Designing a minibinder for Kelch-like protein 42

Target, Kelch-like protein 42: MNQRPPSNCHPSKVYWHEILNGWLDLMGNMRSNFKLVAVNSKLYAIGGQAVSNVECYNPEQDAWNFVAPLPNPLAEFSACECKGKIYVIGGYTTRDRNMNILQYCPSADIWTLFETCDVHIRKQQMVSVEETIYIVGGCLHELGPNRRSSQSEDMLTVQSYNTITRQWLYLKENTSKSGLNLTCALHNDGIYIMSRDVTLSTSLEHRVFLKYNIFSDSWEAFRRFPAFGHNLLVSSLYLPNKTET

Starting binder: SRKGYKPVVLFRHPFLDENGEEKIMLMVVYEEEENGELKTKIESYVVKEEELAELIQKVLKRFQ

In silico complex, binder last:
Amino acid sequence: MNQRPPSNCHPSKVYWHEILNGWLDLMGNMRSNFKLVAVNSKLYAIGGQAVSNVECYNPEQDAWNFVAPLPNPLAEFSACECKGKIYVIGGYTTRDRNMNILQYCPSADIWTLFETCDVHIRKQQMVSVEETIYIVGGCLHELGPNRRSSQSEDMLTVQSYNTITRQWLYLKENTSKSGLNLTCALHNDGIYIMSRDVTLSTSLEHRVFLKYNIFSDSWEAFRRFPAFGHNLLVSSLYLPNKTET
Amino acid sequence: SRKGYKPVVLFRHPFLDENGEEKIMLMVVYEEEENGELKTKIESYVVKEEELAELIQKVLKRFQ
Repeated sequence: MNQRPPSNCHPSKVYWHEILNGWLDLMGNMRSNFKLVAVNSKLYAIGGQAVSNVECYNPEQDAWNFVAPLPNPLAEFSACECKGKIYVIGGYTTRDRNMNILQYCPSADIWTLFETCDVHIRKQQMVSVEETIYIVGGCLHELGPNRRSSQSEDMLTVQSYNTITRQWLYLKENTSKSGLNLTCALHNDGIYIMSRDVTLSTSLEHRVFLKYNIFSDSWEAFRRFPAFGHNLLVSSLYLPNKTET
Repeated sequence: SRKGYKPVVLFRHPFLDENGEEKIMLMVVYEEEENGELKTKIESYVVKEEELAELIQKVLKRFQ
């Protein structure tokens, strides 16, 4: 069954305000269904639960079109743009852990198996800088002779994956913060993250706003919030400049 | 040269206030040069959901 285009997401003719509200609502309402990735002034809506469909919004045509689907439906995966390609990492297929990194080439309209890993991750956030994908939070499970990693699944971790060298690096973790239910955004050389303190024992949820400094491999905390309820959304946008070309 | 965008990051954080009323905290993250260094600046605003759109437009005018 083909999935209908993402409804109500229309960035091409909308002021930043309408786009921001639409994207915030879309992300909040659909965070478990599909991922939205921008590449070369187009938007790609990728997969979701029980869906392998991929759709591309072309602002010049003001239209969504189906493009090559994922090889399999995926859940709890993440996706990001990196050097003009889309990378899909982690999550589950209908039967098993997804141990594959998939790459989409927009110009060829094909998905390829980029790499098969011995690390499984799900529910992570991803951003990229140059050829490097930063993987933030989520549940990490290493498959080895013992079938399980000793790494805590709920701590805020950061890894990097270099798409040229194909090397994983485990970066500085933040053991006092949760790696689950994150929202993050890249801004210059910082990954800004909304997380929670793991060490708090109260029933009140406290959200913390953090920055991971890419070049120094270090953390900075800014503020805490009394936060409660289920509608915690953190989104980022780059805004149009008045002085356009 | 120009990219057509000014890098400003907005975070929307809904929460319940002391009276149980739903509020939105809007965090605006940007960088500003101070003494030759770029420093991260964060501004926070608290409004009701229905006021958020107007607040966002007011904030964005500062960066346009």

Every structure and binding outcome here is computed, and none has been measured.

Design 1. R12L replaces an arginine in the binder's first strand with leucine. The starting binder has no reliable pose, so the arginine's partners are unknown. Carrying R12L, the modelled complex appears about as stable as before. The pose remains uncertain, and the starting binder stays as the working design.

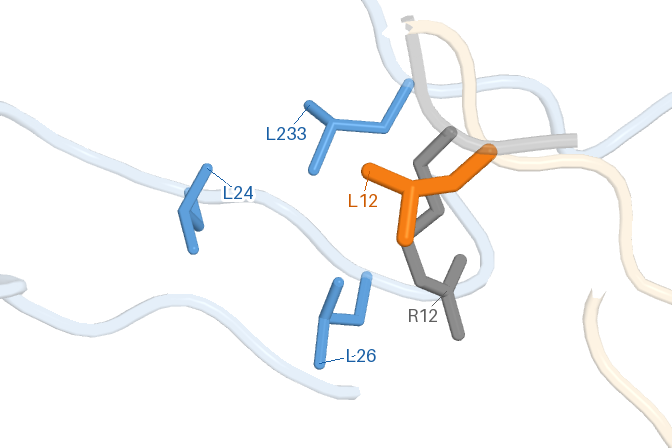
R12L near target L24, L26 and L233, with the old side chain gray, the new one orange and target residues blue. Throughout, dashed lines are the polar contacts of just the one model drawn; a bond that most other predictions lack is treated as absent in the text.

Design 2. Y5W enlarges an aromatic residue in the binder's first strand, and Q64E adds an acidic side chain at its C terminus. Neither original residue has known contacts. The predicted verdict is an impaired binder. With no dependable pose, neither mutation can be singled out, and both are dropped.

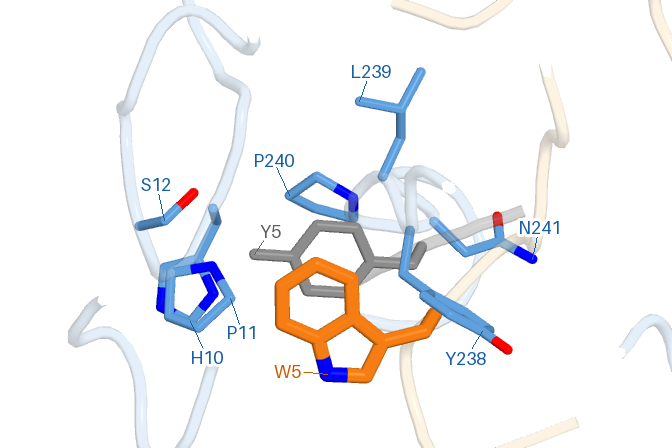
Y5W with nearby target residues, including Y238, L239 and P240.

Design 3. P14W puts tryptophan in place of a first-strand proline whose partners are likewise unknown. Predicted binding is probably indistinguishable from that of the working design. The binder still cannot be placed reliably, so contacts offer no explanation, and the proline stays.

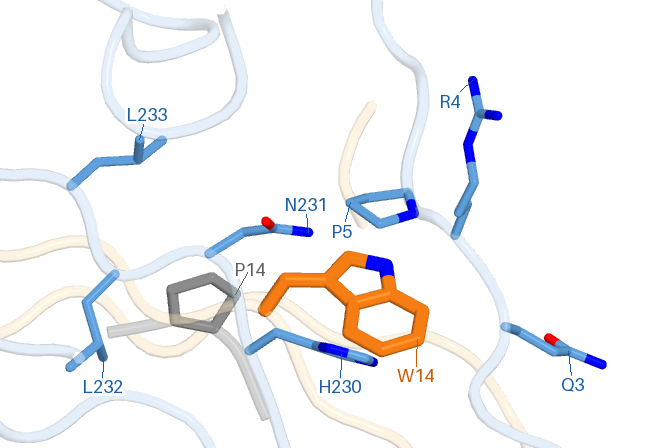
P14W with nearby target residues, including H230, N231 and L232.

Design 4. Y5M removes an aromatic ring and L10N turns a hydrophobic side chain polar, both at first-strand positions without established contacts. In their presence, predicted binding appears diminished. Asparagine generally suits strands poorly, which may matter, but the pose is unresolved and the two effects cannot be separated. Neither is kept.

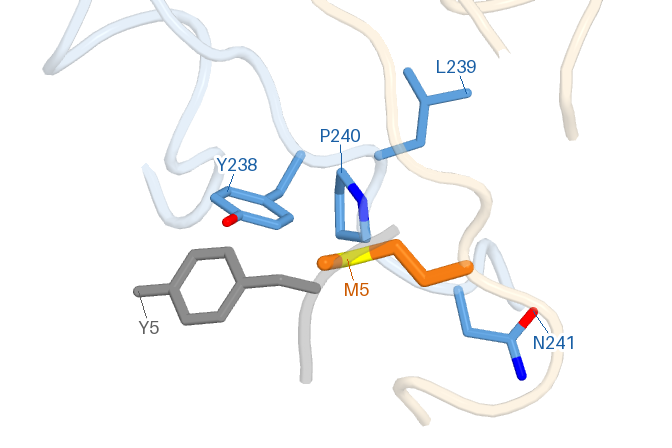
Y5M beside target Y238 through N241, with the old binder laid onto the new pose.

Design 5. Y5E in the first strand and S44R in the third add charges to the binder where the original contacts are unknown. Predicted affinity falls below that of the working design, and both are dropped. Again there is no trustworthy pose. Each design replacing binder Y5 has fared worse, hinting that tyrosine matters, although each carries a second mutation.

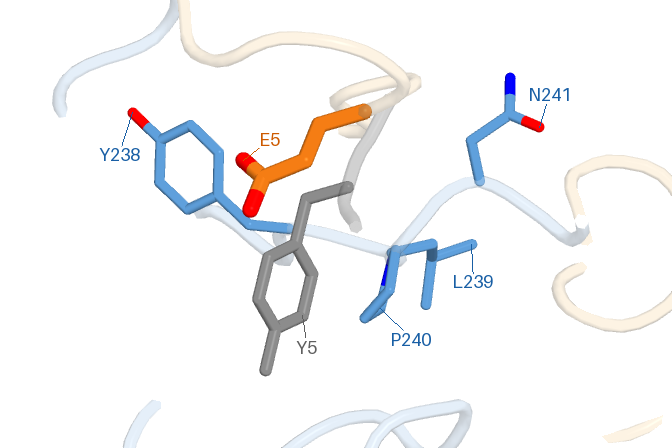
Y5E beside target Y238, L239, P240 and N241.

Design 6. H13A trims a first-strand histidine, also without assigned partners, to alanine. Carrying H13A, the modelled complex appears far more stable than that of the working design. The binder now takes a well-defined pose, with its A13 against target F225. A likely reason is that a methyl group fits a hydrophobic spot where the larger, polar histidine does not. This becomes the working design.

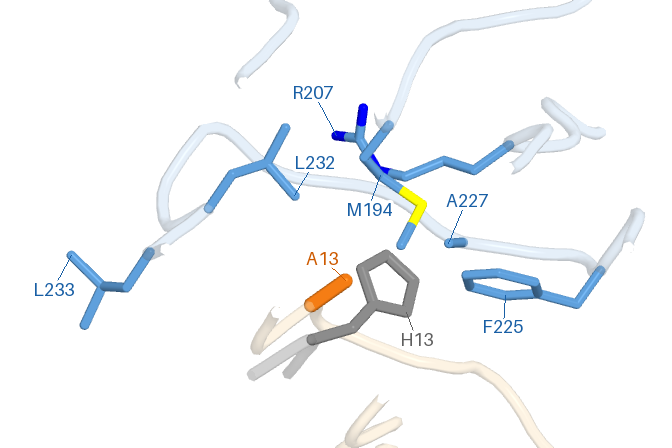
H13A among target residues including M194, F225 and L232.

Design 7. V29W enlarges a valine in the binder's second strand that rests against target H187, Y192 and F209. The predicted verdict is a severely impaired binder. The defined pose disappears, suggesting that valine fits among these rings and tryptophan overfills the space. The valine stays.

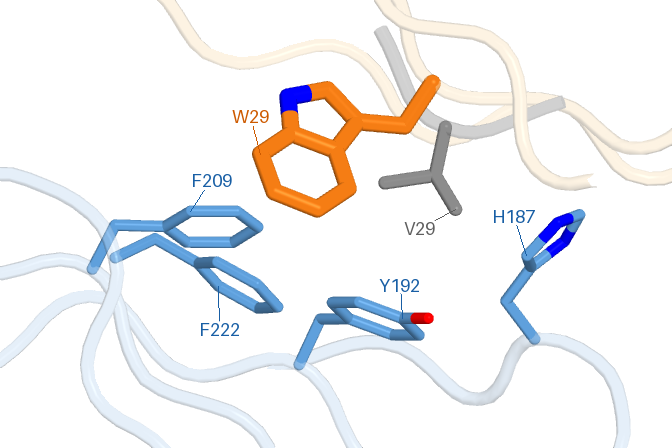
V29W beside target H187, Y192, F209 and F222.

Design 8. G4Y replaces a binder loop glycine whose backbone hydrogen-bonds to the backbone of target N241. Predicted binding is probably far looser than that of the working design. No reliable pose remains. The loop may need glycine's conformational freedom, or may lack room for a ring, and the mutation is dropped.

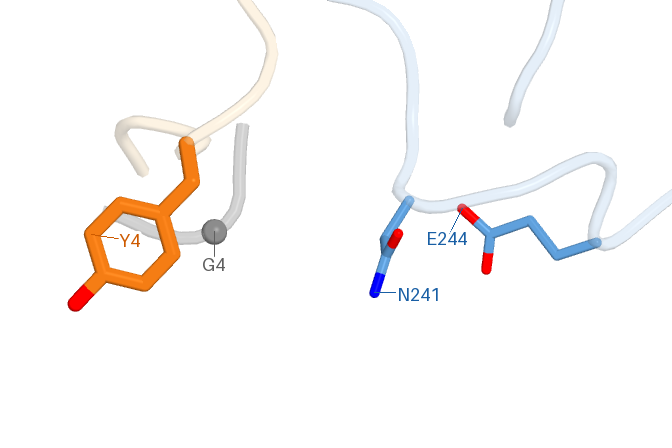
G4Y beside target N241 and E244.

Design 9. F63I changes a phenylalanine in the binder's helix that lies against target L239. In its presence, predicted binding appears enhanced. Isoleucine keeps that contact, and binder L60 now also meets target L239. Binder Q64 gains a hydrogen bond to the backbone of target P240 and touches target K242. The smaller side chain plausibly lets the helix end settle closer. F63I joins H13A in the working design.

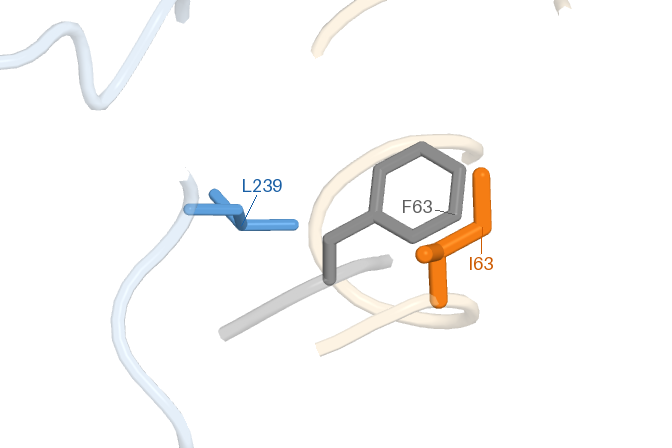
F63I beside target L239.

Design 10. T40W replaces a threonine in the binder's third strand that only grazes target H187, N188 and Y192. Predicted affinity drops far below that of the working design. The pose becomes uncertain, as it does with V29W near the same target patch. Light contact need not mean there is room for a large ring, and the threonine stays.

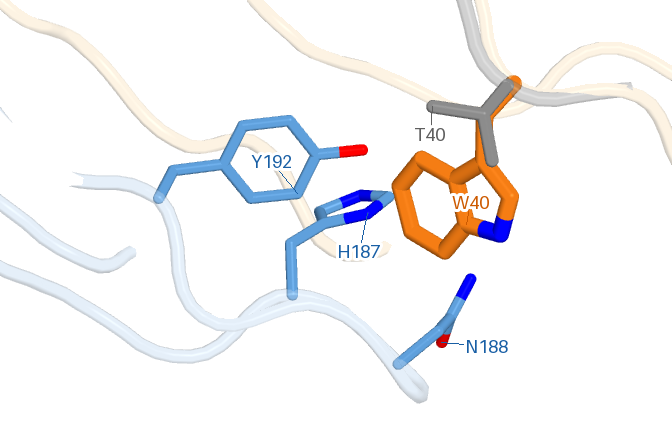
T40W beside target H187, N188 and Y192, with the variant laid onto the earlier design's pose.

Design 11. P14T replaces the first-strand proline, which now sits against target F228 and N231. Carrying P14T, the modelled complex appears less stable than that of the working design. Threonine instead meets target H230, forming backbone hydrogen bonds, and binder M27 reaches target F225. However, binder A13 and F15 lose target F225, and binder L16 loses target F228. Proline may hold this stretch in a shape that suits those rings, so it is retained.

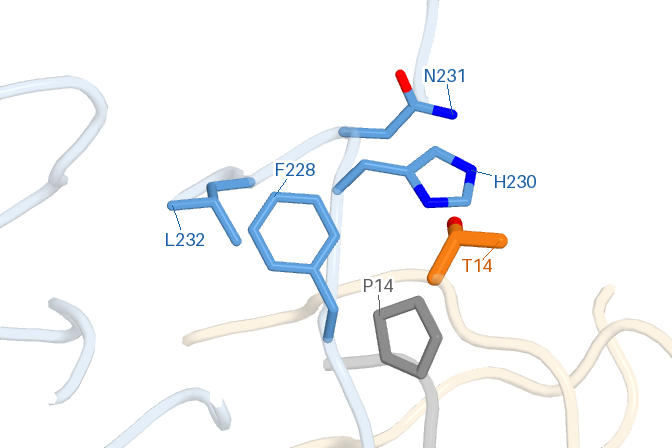
P14T beside target F228, H230, N231 and L232.

Design 12. Y5V and L16F alter opposite ends of the first strand. Binder Y5 lies across target Y238, L239 and P240, while binder L16 touches target F228 and shares a backbone hydrogen bond with target P226. The predicted verdict is an impaired binder. Valine reaches only target Y238, and phenylalanine keeps target F228 but loses the hydrogen bond. Either loss could be responsible, and neither mutation is kept.

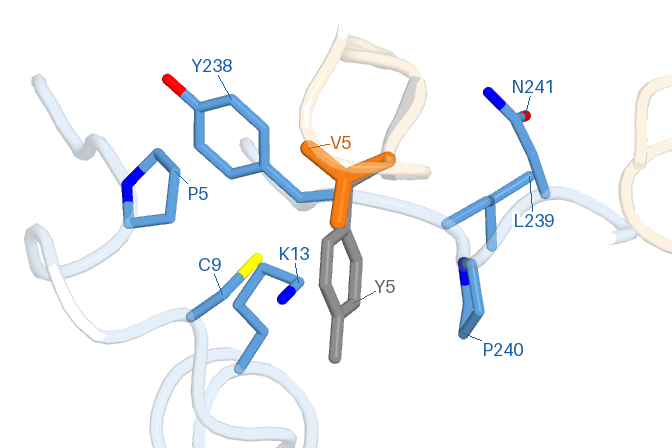
Y5V near target residues including Y238, L239 and P240, with the old binder laid onto the new pose.

Design 13. F15T replaces a first-strand phenylalanine touching target F225, and M27I replaces a second-strand methionine touching target F209 and R223. Predicted binding is probably tighter than that of the working design. Both positions keep their partners, while threonine adds a hydrogen bond to the backbone of target P226 and isoleucine reaches target M194. Binder P14 trades target N231 for G229, and binder I42 gives up target Y192 while gaining a backbone hydrogen bond to target R223. The added polar bonds and hydrophobic packing may both help, but the mutations are not tested separately. Both enter the working design.

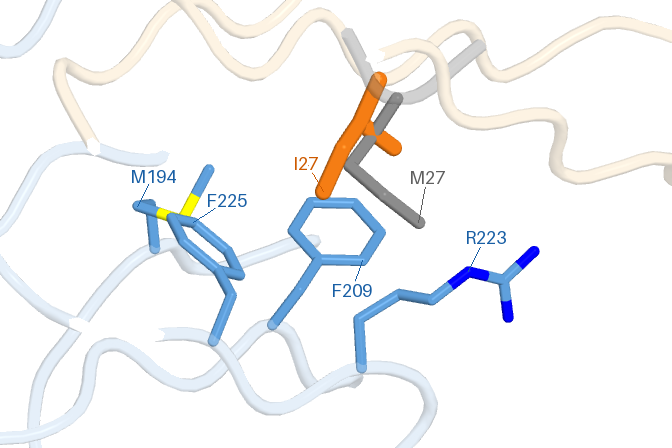
M27I beside target M194, F209, R223 and F225.

Design 14. E49D shortens an acidic side chain in the binder's helix that has no lasting contact with the target. In its presence, predicted binding appears unaffected. Aspartate finds no steady partner either, which probably explains the result. Elsewhere, binder Q64 gains packing against target P240 and binder I27 loses target M194. The working design is unchanged.

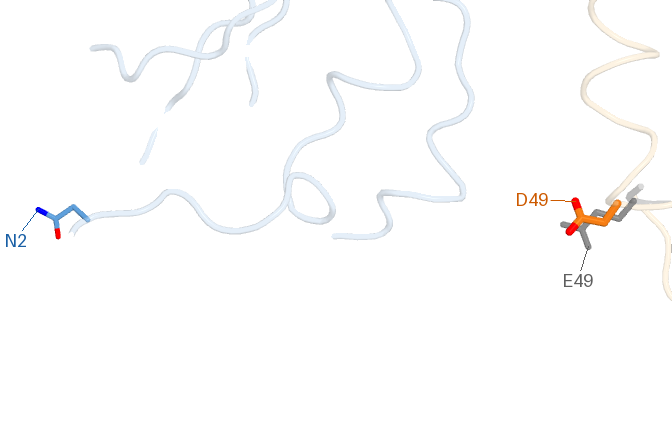
E49D with target N2.

Design 15. R12T removes a first-strand arginine that forms a salt bridge with target E18 and meets target L233 through both packing and a backbone hydrogen bond. Predicted affinity is retained from the working design. Threonine keeps only the backbone bond, while binder P14 regains target N231. The backbone may therefore matter more here than the salt bridge. The mutation is not carried forward.

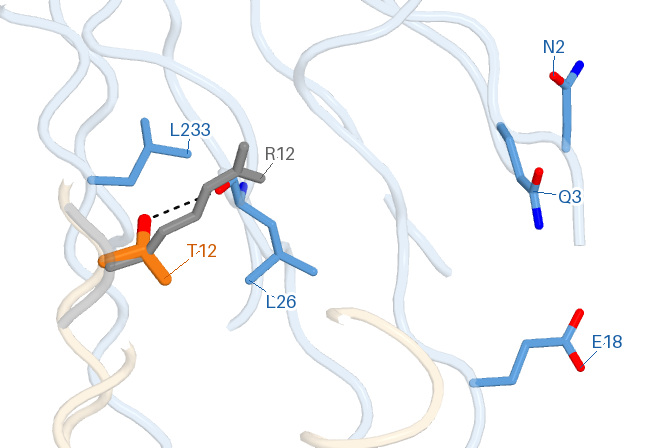
R12T with nearby target residues, including E18 and L233.

Design 16. R12A removes the same arginine, and Y30F takes the hydroxyl from a second-strand tyrosine that just brushes target H187. Carrying both, the modelled complex appears as stable as that of the working design. Alanine lacks the salt bridge but touches target L233 and forms backbone hydrogen bonds with target L232 and L233. Phenylalanine still only brushes target H187. Binder L10, F11 and A13 gain target L237, A185 and R207, respectively, while binder V8 loses target L237 and binder Q64 loses target L239. These shifts may cancel out, and neither mutation is kept.

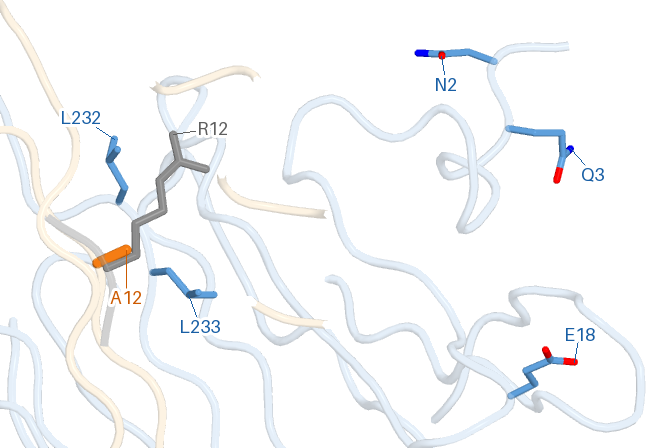
R12A with nearby target residues, including E18, L232 and L233.

The best overall is design 13, which carries H13A, F15T, M27I and F63I and is predicted to bind far better than the starting binder.

Final binder: SRKGYKPVVLFRAPTLDENGEEKIMLIVVYEEEENGELKTKIESYVVKEEELAELIQKVLKRIQ

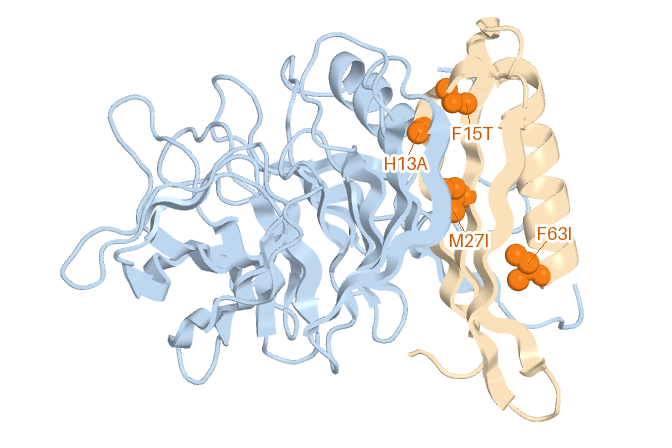
The final complex, with the target pale blue, the binder pale orange and side chains that differ from the start as orange spheres.

For this target, the predictions favor a binder whose first strand pairs with the target's backbone, with binder K6, V8, L10 and R12 bonding to target L239, L237, S235 and L233. The side chain at binder position 12 can vary. Toward target F225 and F228, they favor a small alanine at binder position 13 and proline over threonine at 14. Threonine at 15 and isoleucine at 27 are favored as a pair.

Hydrophobic side chains carry much of the remaining modelled interface. Binder F11, I27 and V29 cover the patch around target Y192, M194 and F209, while binder L60 and I63 meet target L239, with isoleucine preferred to phenylalanine at 63. The predictions also favor keeping binder G4 and, less certainly, Y5. Above all, they favor avoiding bulky rings at binder positions 4, 13, 29 and 40.